Substitutions in an antibody Fv against a Streptomyces peptidoglycan binding-like domain

The surface covered by the binder consists of a helical stretch and nearby loops on a peptidoglycan binding-like domain-containing protein from Streptomyces. All structures and effects on binding described here are computed rather than measured.

Target sequence: MTELQERLLRIPDVYRDGSTSGSYDPTLTAAVARFQLWYGIRGDETGVYGNDTRLALESRTAPGAG

Starting Fv: VH: EVQLVQSGAEVKKPGDSLKISCKGSGYTFTSAFIGWVRQKPGKGLEWMGIIQPHDSQTRYSPSSLGQVSISVDKSISTAYLQWSSLKASDTAMYYCARYGVKKKKGGGIDYLRYWGQGTLVTVSS VL: QSVLTQPPSVSAAPGQKVTISCSGSNSNIELDYVSWYQQLPETAPKLLIYEDSKRASGIPDRFSGSKSGTSATLGITGLQTGDEADYYCGTFDSSIKTGVFGTGTKVTVL

Backbone model:
Amino acid sequence: MTELQERLLRIPDVYRDGSTSGSYDPTLTAAVARFQLWYGIRGDETGVYGNDTRLALESRTAPGAG
Amino acid sequence: EVQLVQSGAEVKKPGDSLKISCKGSGYTFTSAFIGWVRQKPGKGLEWMGIIQPHDSQTRYSPSSLGQVSISVDKSISTAYLQWSSLKASDTAMYYCARYGVKKKKGGGIDYLRYWGQGTLVTVSS
Amino acid sequence: QSVLTQPPSVSAAPGQKVTISCSGSNSNIELDYVSWYQQLPETAPKLLIYEDSKRASGIPDRFSGSKSGTSATLGITGLQTGDEADYYCGTFDSSIKTGVFGTGTKVTVL
């Protein structure tokens, strides 16, 4: 949960009012839906952090020295 | 049933301000994106921008950025399109539309499923 | 401004078939779902086709959509005078992260 929130905070303009609370609240649902629309993720339910959304997010926020 | 009802036609002069409205009903207003589409007289559809009502996050087309403002009032399920200073070139029909919502894997959210009736804005001297 | 190209007009006799092309690019049509809209004279647009080929609720099966590469096509069989309208393709362009529409096609029933 917090890994999702931490990664979304690194994406421009997707999770501006976001936090790392660990809760999948309506704000996080809205941010996930916004990420899906703006970055072309079509395989998951709107606002749901499924496999396609996770792979896309991880690819754009690869863990590392950066 | 989902409905989008827009405010009435407007006749304005260059330099006037204007705020037109789009009231949504028949669904949870914060569950879906709202887009605005312009159609100048005799021309095609032109995408202007999008707003997510939950947190008012917006994105604009290049031609709309800095020219109009998109906003919502969640308490009355209403989206707005607003100009601070109208130009004659703003004469057009303006539609609001609601995006689809994917309720299961394989659906999409990148099509305009429900459309308002349009608001004609005429700007002339 | 990103634009999808459509023929300005097509025409056919009642009962015939027309097709409308929509040419885009590898940043829009190739990557994202295509939708089609009908705009009858003096009315708001109406969704016909979404997700490339799925018909919206209440749309008869004589309307069909398809996509290949960077192009999409709307087909209308059994053409009727009530089909006289402007038709637009639409998609999301991932390079500029905005919606885009086609230039529009007027269908005339002869």

Numbering is sequential along each chain and follows no antibody scheme. Binder residues are marked heavy or light. The starting design, which is the initial running best, cannot be placed on the target with confidence.

Variant 1. Heavy Asp55Thr replaces a CDR-H2 aspartate with no assignable contacts. Predicted binding is reduced, and the substitution is dropped. The variant also lacks a reliable pose, so contacts offer no explanation.

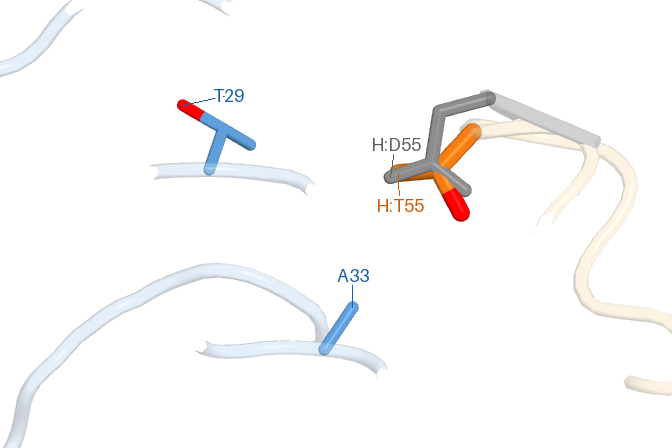
Heavy Asp55Thr with target Thr29 and Ala33, the old binder overlaid on the new pose (old side chain gray, new orange, target residues blue). Each close-up shows one of several predicted models, with close polar atoms joined by dashes; the discussion ignores those that don't recur across predictions.

Variant 2. Heavy Val101Glu + heavy Lys104Tyr alters two CDR-H3 residues whose partners are undefined. The pair is predicted to weaken binding and is discarded. The loop becomes less positive, but placement remains uncertain and neither substitution can be singled out.

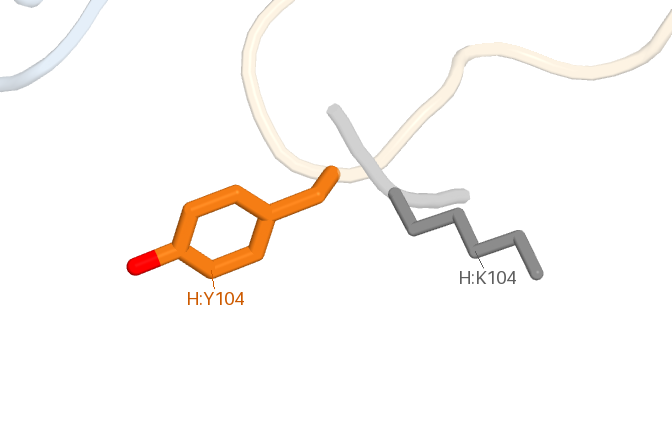
Heavy Lys104Tyr, the old binder overlaid on the new pose, with no target residue near enough to draw.

Variant 3. Heavy Asp55Gly removes the side chain of the same unplaced CDR-H2 aspartate as in variant 1. The result is a predicted loss, so the starting design stands. No dependable complex emerges to suggest a cause.

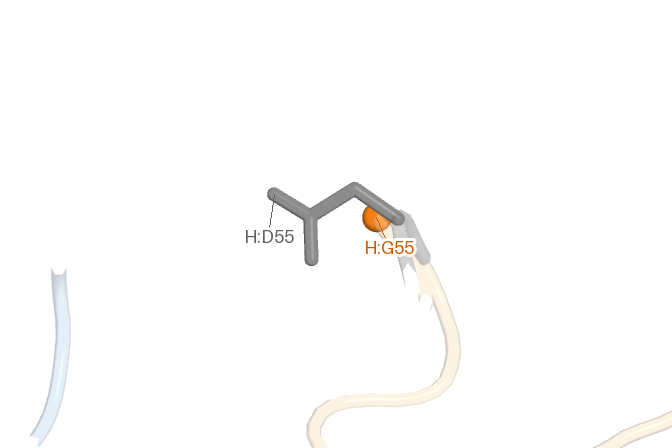
Heavy Asp55Gly, the old binder overlaid on the new pose, with no target residue in range.

Variant 4. Heavy Gln57Met exchanges a polar CDR-H2 residue, also without defined contacts, for a hydrophobic one. It is predicted to strengthen binding and becomes the running best. The Fv now adopts a confident pose, with heavy Met57 against target Asp13, Arg16, Arg34 and Trp38. Flexible, nonpolar methionine probably suits the indole ring and the aliphatic stems of the arginines.

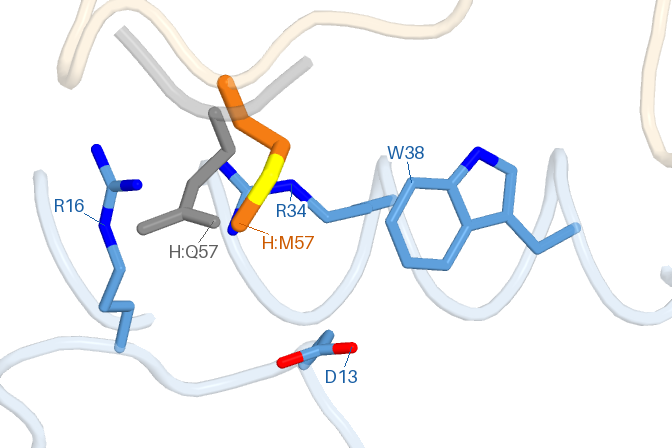
Heavy Gln57Met with target Asp13, Arg16, Arg34 and Trp38.

Variant 5. Heavy Phe33His changes a CDR-H1 ring that rests on target Ala33 and Leu37. A large predicted loss follows, and phenylalanine stays. The pose becomes uncertain again, suggesting that the smaller, more polar imidazole covers this hydrophobic patch poorly.

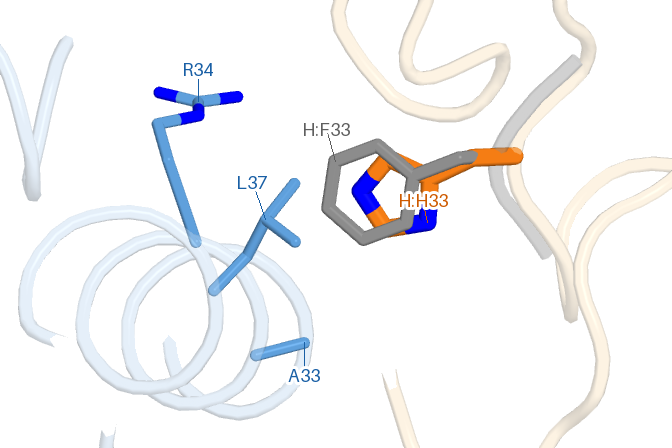
Heavy Phe33His, overlaid on the earlier pose, with target Ala33, Arg34 and Leu37.

Variant 6. Heavy Gln52Ile replaces a CDR-H2 glutamine that lies against target Ala30 and Arg34, hydrogen bonding to the arginine and to the alanine backbone. Predicted binding is sharply reduced, and glutamine is kept. The variant has no reliable placement, plausibly because an isoleucine side chain can form neither bond.

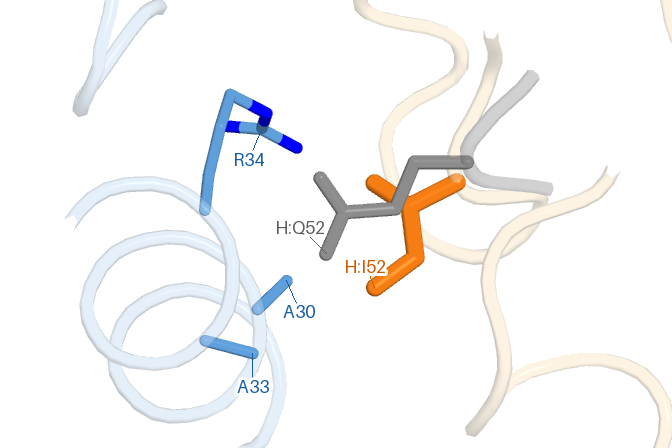
Heavy Gln52Ile with target Ala30, Ala33 and Arg34.

Variant 7. Light Ser94Gly trims a CDR-L3 residue that has no consistent target contact. This is predicted to improve binding and is carried forward. The glycine only grazes target Trp38, so the benefit may come from added backbone freedom in the loop.

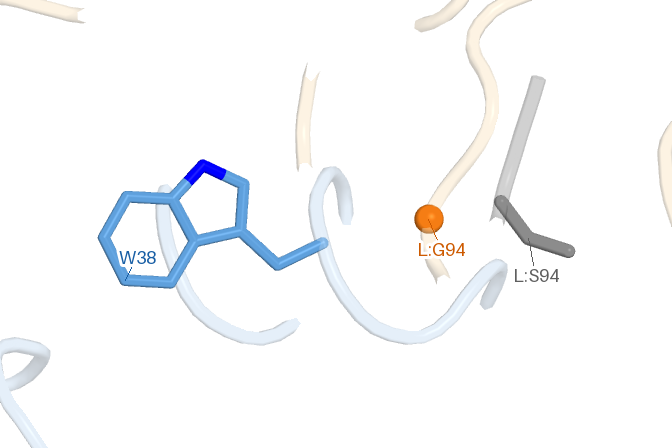
Light Ser94Gly with target Trp38.

Variant 8. Heavy Ile109Lys + light Phe92Trp changes a CDR-H3 isoleucine touching target Ala33, Leu37 and Thr46, and a CDR-L3 phenylalanine touching target Leu37 and Trp38. The pair is predicted to impair binding severely and is rejected. The lysine instead meets target Gln36 and hydrogen bonds to the target Ile41 backbone, while the tryptophan keeps both partners and bonds to their backbones. Target Arg42 gains a backbone hydrogen bond from heavy Lys102, but loses its salt bridge to heavy Asp110 and sits near the like-charged light Lys67. Lost hydrophobic packing and poorer charge pairing may outweigh the new bonds, though the two substitutions cannot be separated.

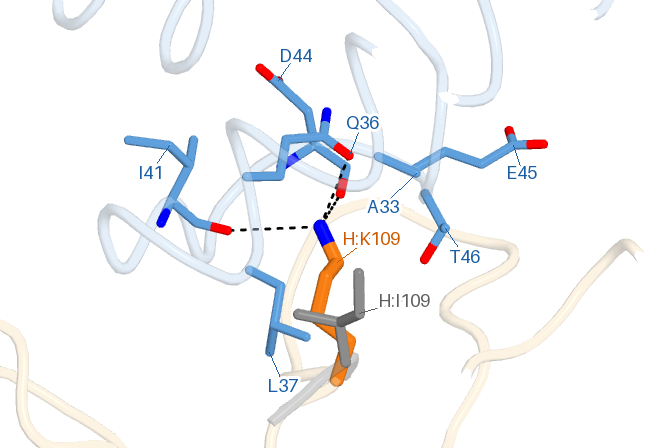
Heavy Ile109Lys with target Ala33, Gln36, Leu37, Ile41, Asp44, Glu45 and Thr46.

Variant 9. Light Glu30Asp shortens an acidic CDR-L1 side chain that makes no lasting contact. A predicted gain makes this the running best. The aspartate likewise stays off the target, and heavy Lys102 stops packing against target Arg42, so the contacts do not explain the gain.

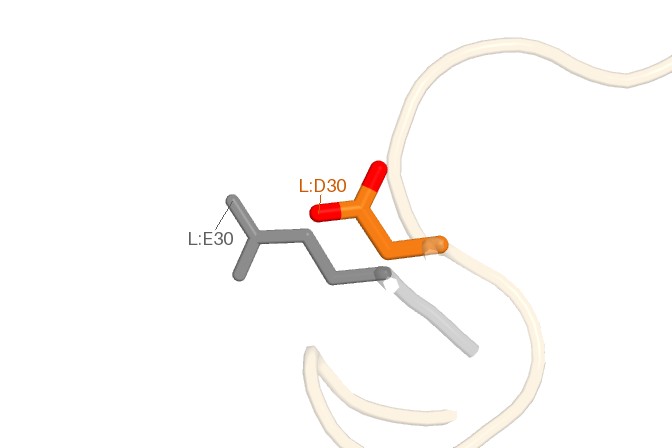
Light Glu30Asp, with no target residue near enough to draw.

Variant 10. Heavy His54Tyr enlarges a CDR-H2 ring that covers target Pro26, Thr27 and Ala30 and hydrogen bonds to the threonine. Predicted binding is greatly reduced, and the running best stands. Tyrosine keeps these contacts and adds a bond to the target Thr27 backbone, while heavy Arg59 gains a salt bridge to target Asp13. However, heavy Asp55 loses its salt bridge and backbone hydrogen bond to target Arg16, and heavy Ile109 leaves target Ala33. These losses may outweigh the additions.

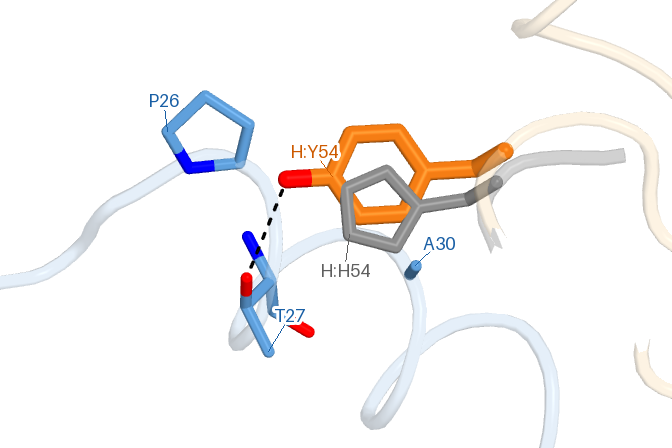
Heavy His54Tyr with target Pro26, Thr27 and Ala30.

Variant 11. Heavy His54Tyr + light Ile29Ser changes the same histidine, on target Pro26, Thr27 and Ala30, together with a CDR-L1 isoleucine that has no stable contact. The combination is predicted to strengthen binding, and both substitutions are kept. Tyrosine makes the same contacts as in variant 10, but heavy Asp55 now holds on to target Arg16. Heavy Lys102 regains target Arg42, while packing is lost between heavy Gln52 and target Ala30 and between light Lys97 and target Tyr39. Light Ser29 is the only difference from variant 10 and makes no steady contact, so it presumably acts indirectly. Its effect without the tyrosine is untested.

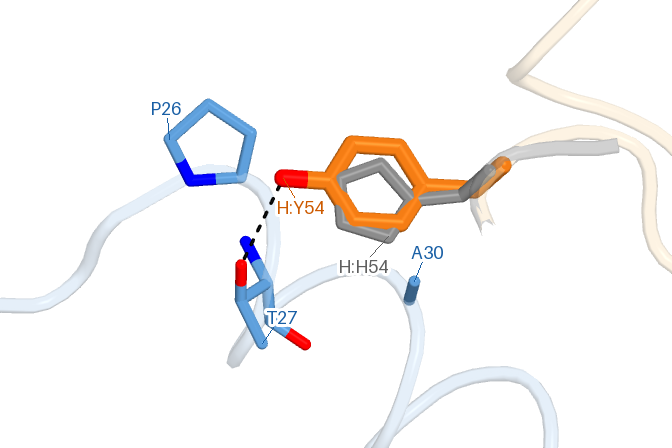
Heavy His54Tyr in the paired variant, with target Pro26, Thr27 and Ala30.

Variant 12. Heavy Ser56Gly removes a CDR-H2 side chain at a position that just brushes target Arg16. Predicted binding is essentially unchanged, and serine is retained. Glycine has no consistent contact, which suggests that the original one contributes little.

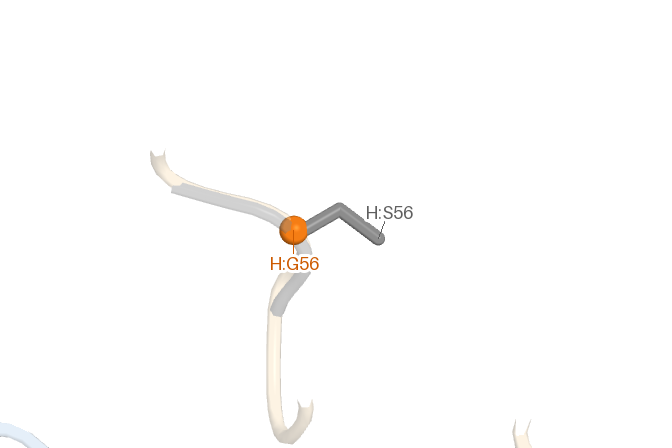
Heavy Ser56Gly, with no target residue in range.

Variant 13. Light Phe92Pro + light Gly94Lys replaces the ring lying on target Leu37 and Trp38 and the glycine grazing that tryptophan. The outcome is a predicted loss, and neither is adopted. Proline only skims target Arg42, and lysine finds no steady partner. Heavy Lys104 leaves target Glu45, although heavy Arg59 reaches target Asp13 and heavy Lys102 bonds to the target Arg42 backbone. Lost aromatic packing is a plausible cause, but either substitution could also reshape CDR-L3.

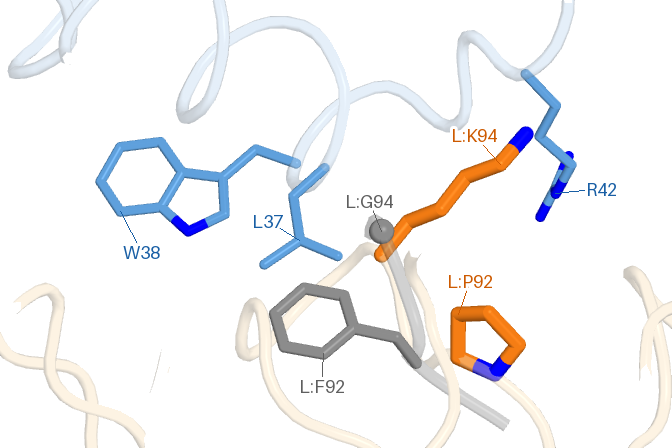
Light Phe92Pro + light Gly94Lys with target Leu37, Trp38 and Arg42.

Variant 14. Heavy Lys104Glu + heavy Ile109Phe alters a lysine that packs against target Glu45 and makes a backbone hydrogen bond to it, and the isoleucine on target Ala33, Leu37 and Thr46. It is predicted to weaken binding greatly and is discarded. The glutamate disengages, perhaps repelled by target Glu45. The phenylalanine lies on target Gln36, Leu37 and Ile41, possibly too bulky for the isoleucine's site. Either change could be responsible.

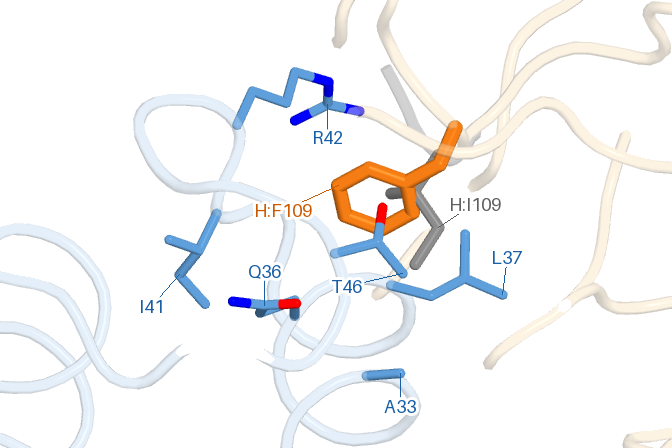
Heavy Ile109Phe with target Ala33, Gln36, Leu37, Ile41, Arg42 and Thr46.

Variant 15. Heavy Met57Phe + heavy Asp110Ser replaces the methionine among target Asp13, Arg16, Arg34 and Trp38, and a CDR-H3 aspartate in marginal contact with target Leu37. The predicted loss is large, leaving the running best in place. Both new residues keep the old partners, so the contacts give no clear reason. A rigid ring may fit less well than methionine, or the lost negative charge may matter.

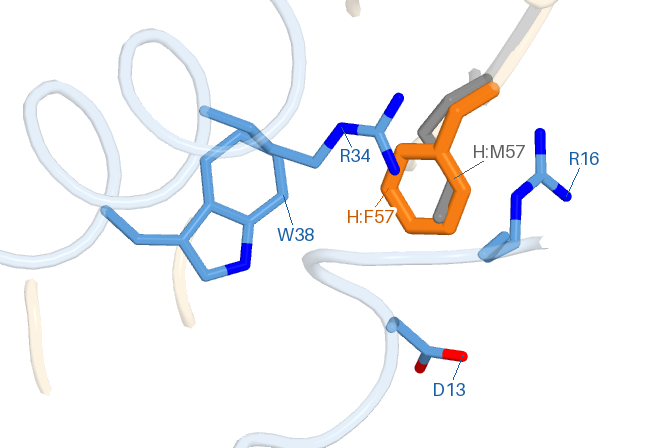
Heavy Met57Phe with target Asp13, Arg16, Arg34 and Trp38.

Variant 16. Light Lys97Phe replaces a CDR-L3 lysine lying against target Trp38. It is predicted to impair binding and is not kept. Phenylalanine touches both target Trp38 and Tyr39, so the loss comes despite broader contact and may reflect the value of lysine's flexibility or charge.

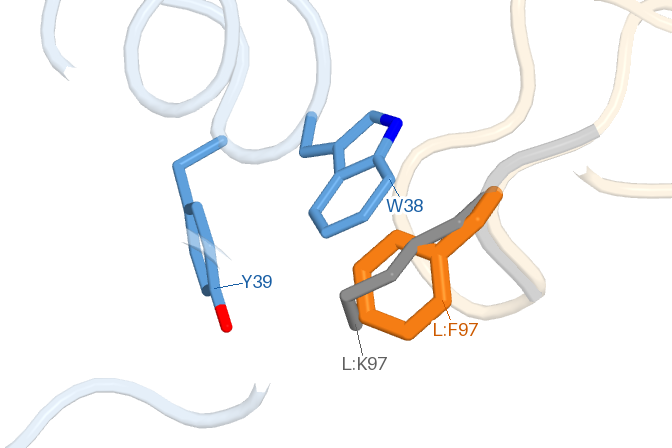
Light Lys97Phe with target Trp38 and Tyr39.

Variant 17. Heavy Asp55Leu replaces the aspartate that forms salt bridges with target Arg16 and Arg34 and a backbone hydrogen bond to the former. Predicted binding is severely reduced, and aspartate stays. No trustworthy pose remains, probably because leucine cannot pair with the arginines' charges. Threonine and glycine, also uncharged, gave predicted losses here too, although before any pose was defined.

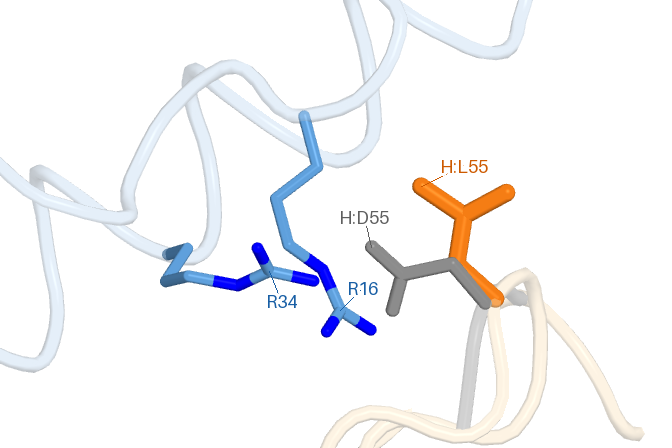
Heavy Asp55Leu, overlaid on the earlier pose, with target Arg16 and Arg34.

The best design overall is variant 11, a large predicted gain over the start. It carries heavy His54Tyr + heavy Gln57Met + light Ile29Ser + light Glu30Asp + light Ser94Gly.

Final Fv: VH: EVQLVQSGAEVKKPGDSLKISCKGSGYTFTSAFIGWVRQKPGKGLEWMGIIQPYDSMTRYSPSSLGQVSISVDKSISTAYLQWSSLKASDTAMYYCARYGVKKKKGGGIDYLRYWGQGTLVTVSS VL: QSVLTQPPSVSAAPGQKVTISCSGSNSNSDLDYVSWYQQLPETAPKLLIYEDSKRASGIPDRFSGSKSGTSATLGITGLQTGDEADYYCGTFDGSIKTGVFGTGTKVTVL

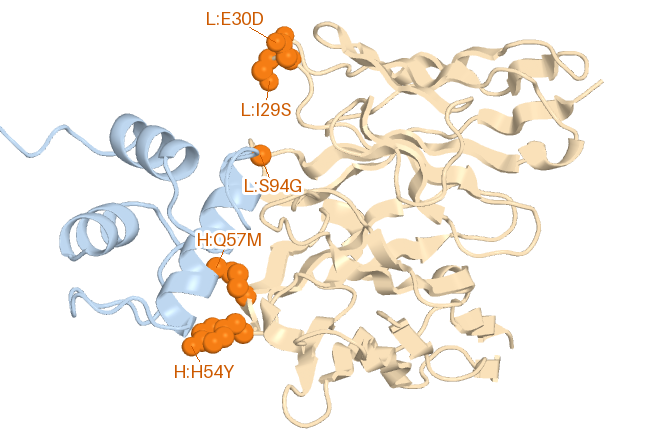
The final complex, with the target pale blue, the binder pale orange and side chains that differ from the start as orange spheres.

On this target, the predictions favor a CDR-H2 that complements target Arg16 and Arg34, with a carboxylate at heavy 55, a hydrogen-bonding amide at heavy 52 and a flexible hydrophobic chain at heavy 57. Tyrosine at heavy 54 covers target Pro26, Thr27 and Ala30, but is favored only alongside light Ser29.

Over target Ala33, Leu37 and Trp38, they favor nonpolar cover from heavy Phe33 and, on the weaker evidence of paired substitutions, heavy Ile109 and light Phe92. Lysine is preferred to phenylalanine at light 97. Heavy Lys102 and Lys104 line the target loop from Arg42 to Thr46, while the smaller light Asp30 and Gly94 are favored despite little or no contact.

The predictions argue against removing the charge at heavy 55 or the hydrogen bonds at heavy 52, placing polar side chains on the hydrophobic patch, and adding local contacts at the cost of existing salt bridges.